A phenylalanine on a beta strand, with two strand leucines for company, gives this binding site a distinctly oily patch. It belongs to the molybdopterin synthase sulfur carrier subunit of a Thermanaeromonas species, and the binder is a 113-residue nanobody.

Target: MEVKVSTILDLAQFLGTSELTVSVPAKATVMNVLEAVRELTGRDVREKIIAPETGDLKSFIRVFVEGRDVRFLQGLATPVNPGDTVLILPPAAGG

Starting nanobody: QVQLQESGGGLVQAGGSLRLSCAASGNVSSIHIVGWYRQAPGKEREFVAAILRNGLPVYADSVKGRFTISRDNAKNTVYLQMNSLKPEDTAVYYCASDTSGYWGQGTQVTVSS

Here is the predicted structure of the unmutated complex.
């Protein structure tokens, strides 16, 4: 199934684009989408947004699935559906 | 290069409404996402809302259900409709895009009780 990924600021610069479409398995989660972004682009966005000590999103990162904040869902394990948009927002300023 | 200009702030009573505008100029065809951020005195700038080129909006939990972000592609302008305003919404509001590299002066919103 296909899922759109959108981002801004330094993450868009890191990926070389602010939008892309990835293919993921049935029953995919946000984590599977991030894995597919690495497979498609060779750029591992997980290095920028996941805290290595916990395996969870860094507190200043926002991830939305179809406009819903995953912090109030299942985090990186939040399911995605065909045609969903996953939006990743980095911190507001570079600091 | 993209230039963004905020406008539409003002003084309003609690429960009132305001509409902010973020007008884009320059290489506007390169913009995929526009977002609103706000900064109250003594606090860090925080995310408020963003809208993608395809019209998909996202909101901070503190404003969801009260604020609506929209875009007018013909005017290259993104709007933030703020309803049911609360004193804690008092801040300078800034817009940003995926292609902008700086923060403007913003537009002041003051909500009195």

Every structure and outcome here reflects a computer model's view of the interface, and none comes from the lab. Numbering runs sequentially along each chain, without an antibody scheme.

At the start, the binder's F47, L52 and V58 cover the target's F64, L87 and L89. In CDR1, H32 meets target E19 and I33 lies against target S6, T7 and I8. In CDR3, D98 hydrogen bonds to target S18. Each trial changes the parent sequence, meaning the best nanobody so far.

Q: Does V to I at position 58 improve or worsen binding?

A: It is predicted to worsen it. V58 in CDR2 rests against target F64 and L87, and with isoleucine the nanobody cannot be placed reliably. Both side chains are hydrophobic and beta-branched, so the extra carbon may simply lack room.

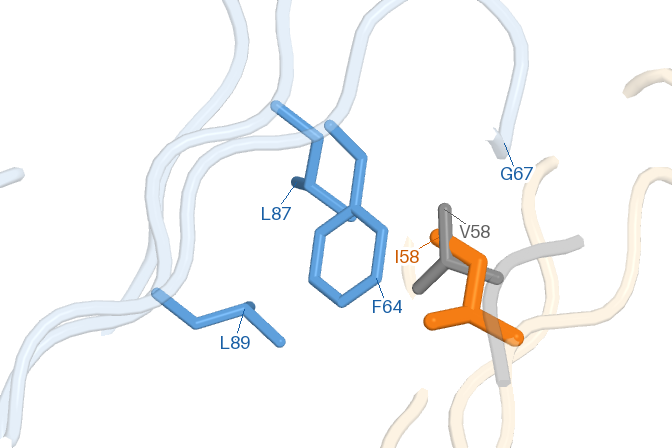
V to I at position 58, with the old side chain gray, the new one orange, and target F64, G67, L87 and L89 blue. The close-ups each come from a single predicted structure, whose polar contacts are dashed; the text goes by what most predictions agree on, which may be fewer bonds.

Q: Is H to R at position 32, with L to M at position 52, likely to harm binding?

A: No, the pair is predicted to be neutral, and the parent sequence stays. R32 adds a salt bridge to target E19, which histidine already touched, while M52 trades target L87 for T85. A gain may offset a loss, or neither may matter much.

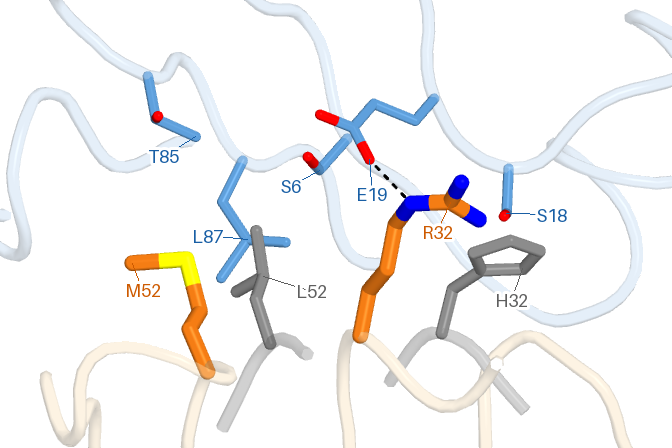
H to R at position 32 and L to M at position 52, with target E19, T85 and L87.

Q: What do S to F at position 29 and H to K at position 32 do to complex formation?

A: They are predicted to leave it about the same, so neither is kept. Position 29 has no consistent target partner before or after, and lysine leans on target E19 much as histidine did.

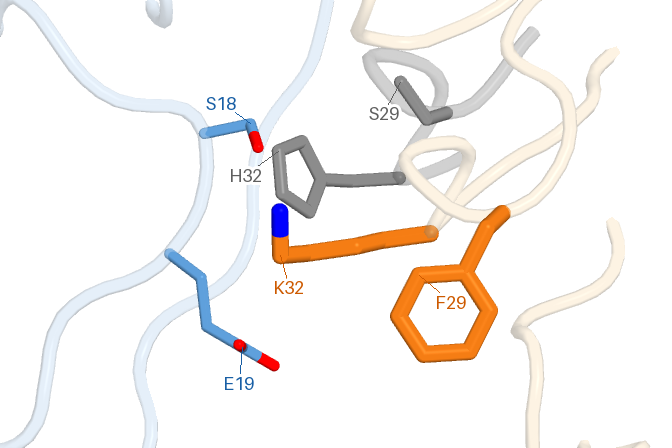
S to F at position 29 and H to K at position 32, with target S18 and E19.

Q: Does D to W at position 98 improve or worsen binding?

A: It worsens predicted binding. D98 touches target I8 and hydrogen bonds to S18, whereas the variant has no convincing bound arrangement. A bulky indole probably cannot stand in for a small hydrogen bond acceptor.

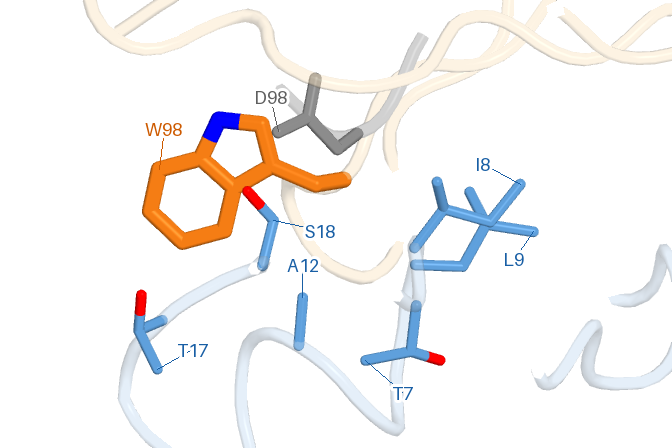
D to W at position 98, with target I8, L9 and S18.

Q: Is I to H at position 33, with L to F at position 52, likely to harm binding?

A: Yes, harm is predicted. I33 lies along target S6, T7 and I8, and L52 meets target L87. With rings at both positions, the docking becomes uncertain. Histidine's polarity or phenylalanine's bulk could be responsible.

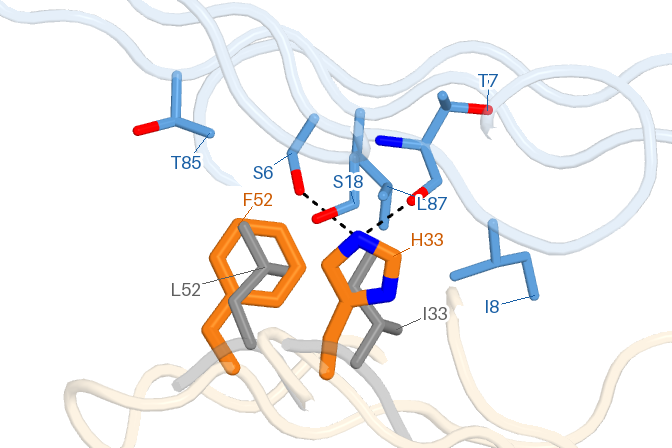
I to H at position 33 and L to F at position 52, with target S6, T7, I8 and L87.

Q: How does complex formation respond to S to F at position 97 and D to I at position 98?

A: It is predicted to be disfavoured. S97 only grazes target L9, D98 bonds to target S18, and the variant yields no dependable contacts. Isoleucine's side chain cannot make that hydrogen bond, though crowding by phenylalanine may also contribute.

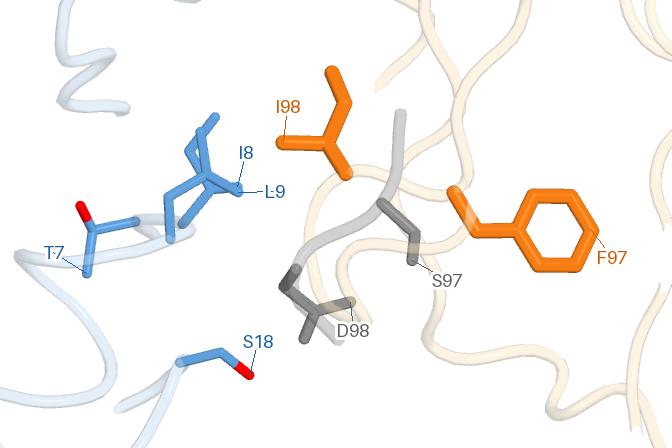
S to F at position 97 and D to I at position 98, with target I8, L9 and S18.

Q: Does H to K at position 32, with P to V at position 57, improve or worsen binding?

A: It greatly improves predicted binding, and both changes enter the parent sequence. K32 retains the contact with target E19, and V57 brushes target G67, where proline had no regular partner. Binder D61 also ends up near target D69, a normally unfavourable pairing of like charges.

These contacts hardly explain so large a gain. K32 appeared earlier in a neutral pair, which hints that replacing proline lets CDR2 settle differently, but V57 is not tested alone.

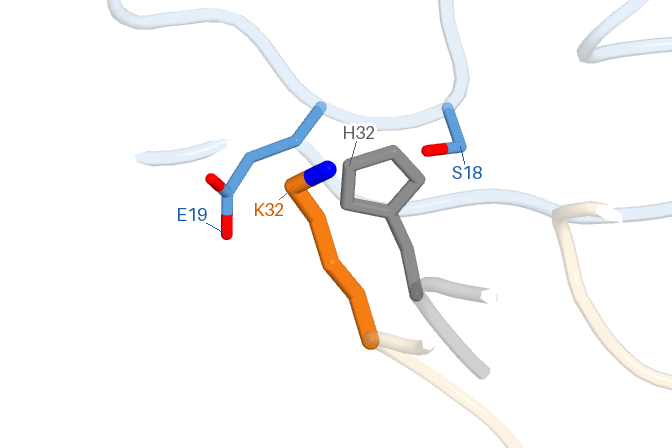
H to K at position 32, with target S18 and E19.

Q: Is L to K at position 52, with D to E at position 98, likely to harm binding?

A: Yes, the predicted harm is severe. L52 meets target L87 and D98 bonds to target S18, but the variant finds no clear placement. Lysine brings charge to a greasy contact and glutamate lengthens the acid's reach, so either could be at fault.

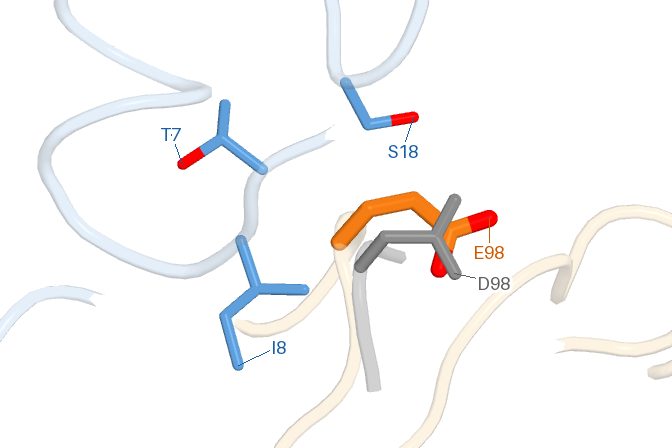
D to E at position 98, with target T7, I8 and S18.

Q: What does S to A at position 97 do to complex formation?

A: It is predicted to leave it essentially unaffected, so serine stays. Both residues just skim target I8, and although binder D98 picks up a contact with I8, little comes of it. The hydroxyl seems dispensable.

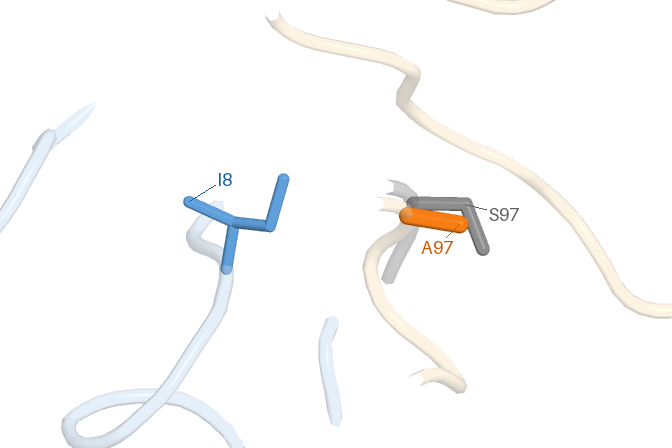
S to A at position 97, with target I8.

Q: Does G to D at position 35 improve or worsen binding?

A: It makes predicted binding far worse. G35 sits just within reach of target I8, and aspartate leaves the complex poorly defined. A charged side chain probably fits badly in a tight space beside a hydrophobic residue.

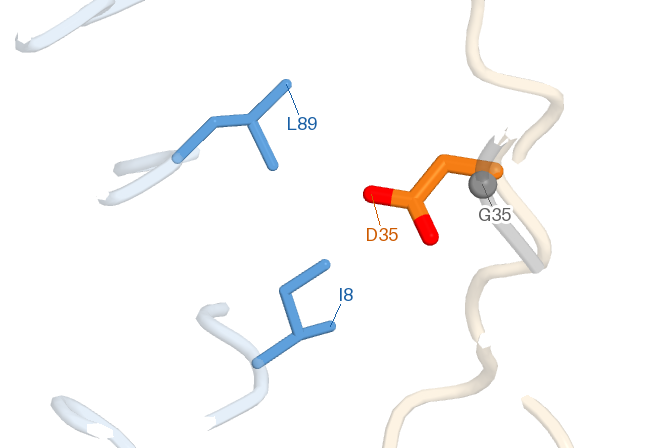
G to D at position 35, with target I8 and L89.

Q: Is L to Y at position 52 likely to harm binding?

A: Yes, a large loss is predicted. The contact between L52 and target L87 gives way to an uncertain docking. This change comes alone, suggesting that a broad ring with a polar tip is a poor substitute for leucine here.

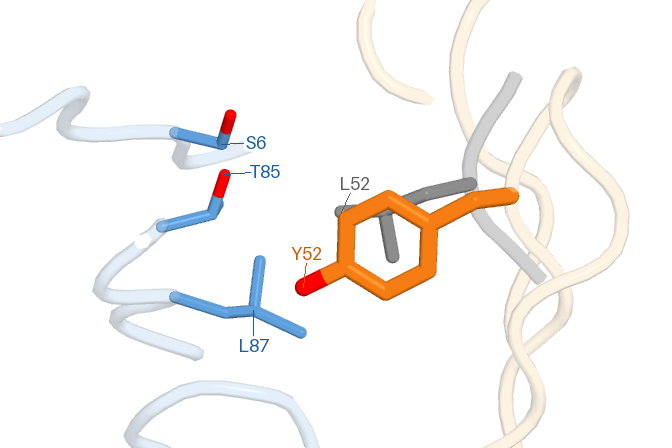
L to Y at position 52, with target S6, T85 and L87.

Q: How does complex formation respond to L to I at position 56?

A: It is predicted to be favoured, and I56 joins the parent sequence. Both isomers lie against target E66 and T85, so the contacts do not explain the gain. Branching nearer the backbone may steady this stretch of CDR2.

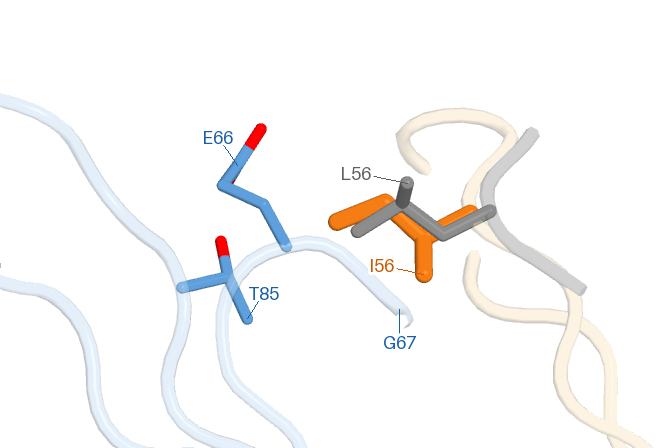
L to I at position 56, with target E66, G67 and T85.

Q: Does L to R at position 52 improve or worsen binding?

A: It sharply worsens predicted binding. Leucine nestles against target L87, while arginine gives no trustworthy arrangement. The spot seems to prefer a medium-sized nonpolar chain, which fits methionine being the only replacement tolerated, albeit in a pair.

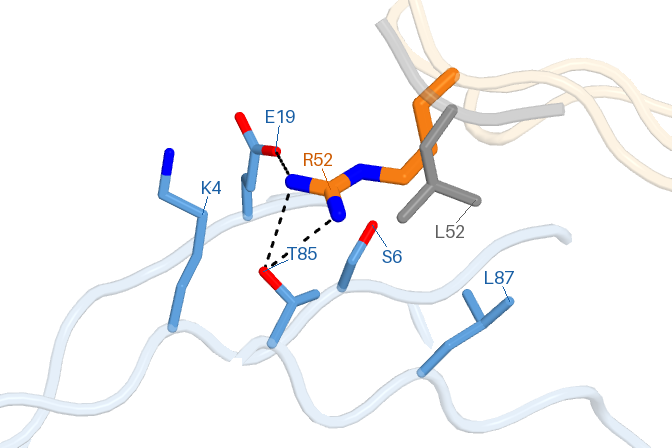
L to R at position 52, with target K4, S6, E19, T85 and L87.

Q: Is I to M at position 33, with I to Q at position 56, likely to harm binding?

A: Yes, it is predicted to be very harmful. I33 touches target S6, T7 and I8, and I56 touches target E66 and T85, but the variant cannot be docked with confidence. Longer, more flexible chains may fit less snugly, though the blame cannot be divided.

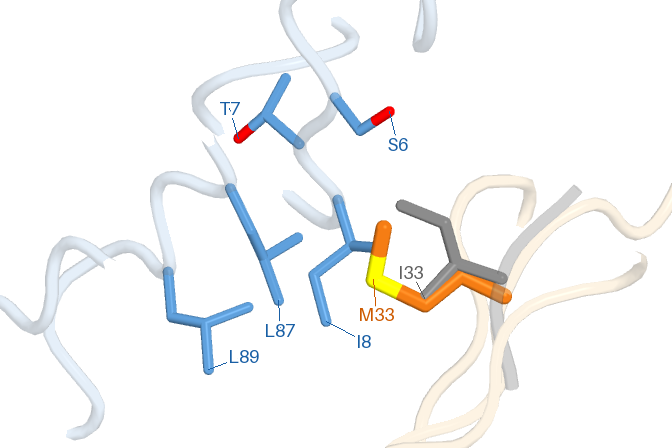
I to M at position 33, with target S6, T7 and I8.

Q: What does V to L at position 58 do to complex formation?

A: It is predicted to disfavour it strongly. V58 fits among target F64, G67 and L87, and leucine leaves the binding mode unresolved. Since isoleucine also lost here, size looks like the constraint.

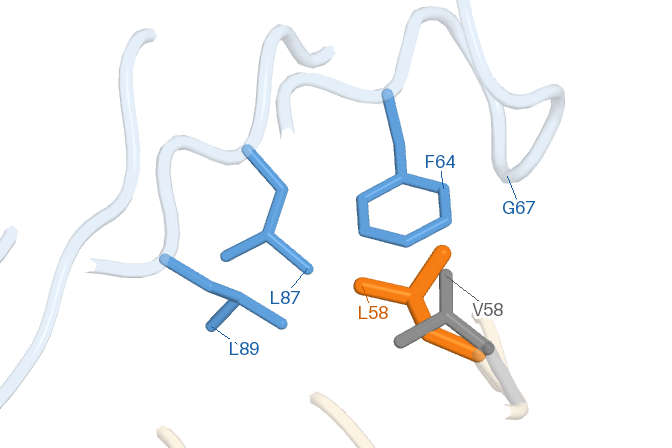
V to L at position 58, laid onto the parent sequence's pose, with target F64, G67, L87 and L89.

Q: Does A to M at position 96 improve or worsen binding?

A: It improves predicted binding, and M96 is kept. Alanine scarcely reaches target I8 and L9, while methionine settles against L9. Binder I33 loses target S6 and T7, and binder W103 loses target A92, but covering the loop leucine apparently outweighs that.

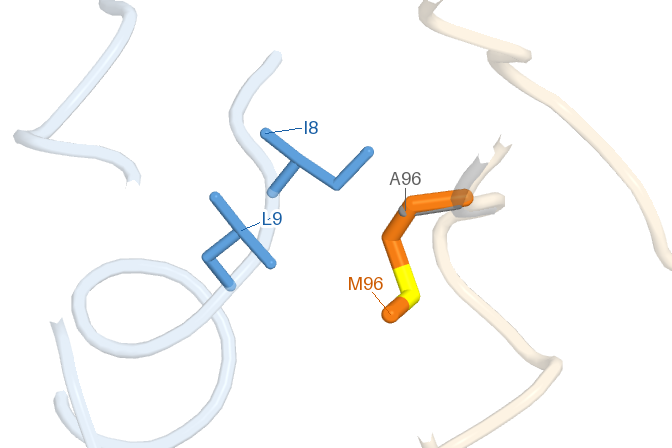
A to M at position 96, with target I8 and L9.

The best design carries K32, I56, V57 and M96. Its interface is confidently modelled, and it is predicted to bind far better than the starting nanobody.

Final nanobody: QVQLQESGGGLVQAGGSLRLSCAASGNVSSIKIVGWYRQAPGKEREFVAAILRNGIVVYADSVKGRFTISRDNAKNTVYLQMNSLKPEDTAVYYCMSDTSGYWGQGTQVTVSS

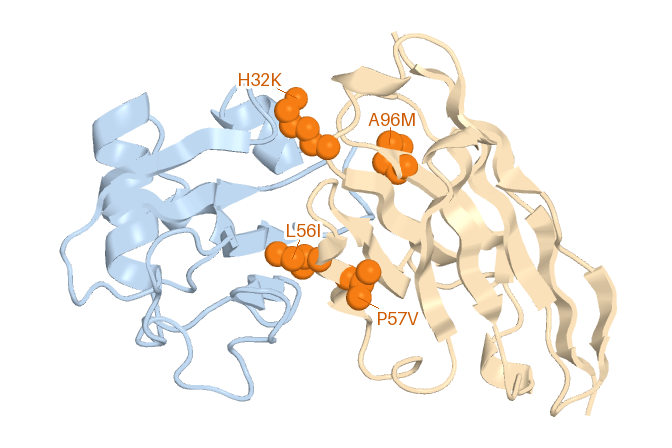
The final complex, with the target pale blue, the binder pale orange and side chains that differ from the start as orange spheres.

The predictions favour a binder that covers two hydrophobic areas with closely fitted side chains. On the target's strands, that means leucine at binder position 52 against L87, valine at 58 against F64 and L87, and framework F47 against L89. On the target's I8 and L9 loop, it means binder I33 and M96, supported by framework Y37 and W103.

Around these areas, they favour isoleucine at 56 beside target E66 and T85, the combination of K32 and V57, and a short hydrogen bond acceptor, D98, for target S18. The final model also shows binder N54 hydrogen bonding to target T85 and binder D61 forming a salt bridge with target R71, though no trial changes either position.

The things to avoid, on these predictions, are extra bulk at 58, aromatic or positively charged residues at 52, aspartate in place of glycine at 35, and large hydrophobic side chains at 98.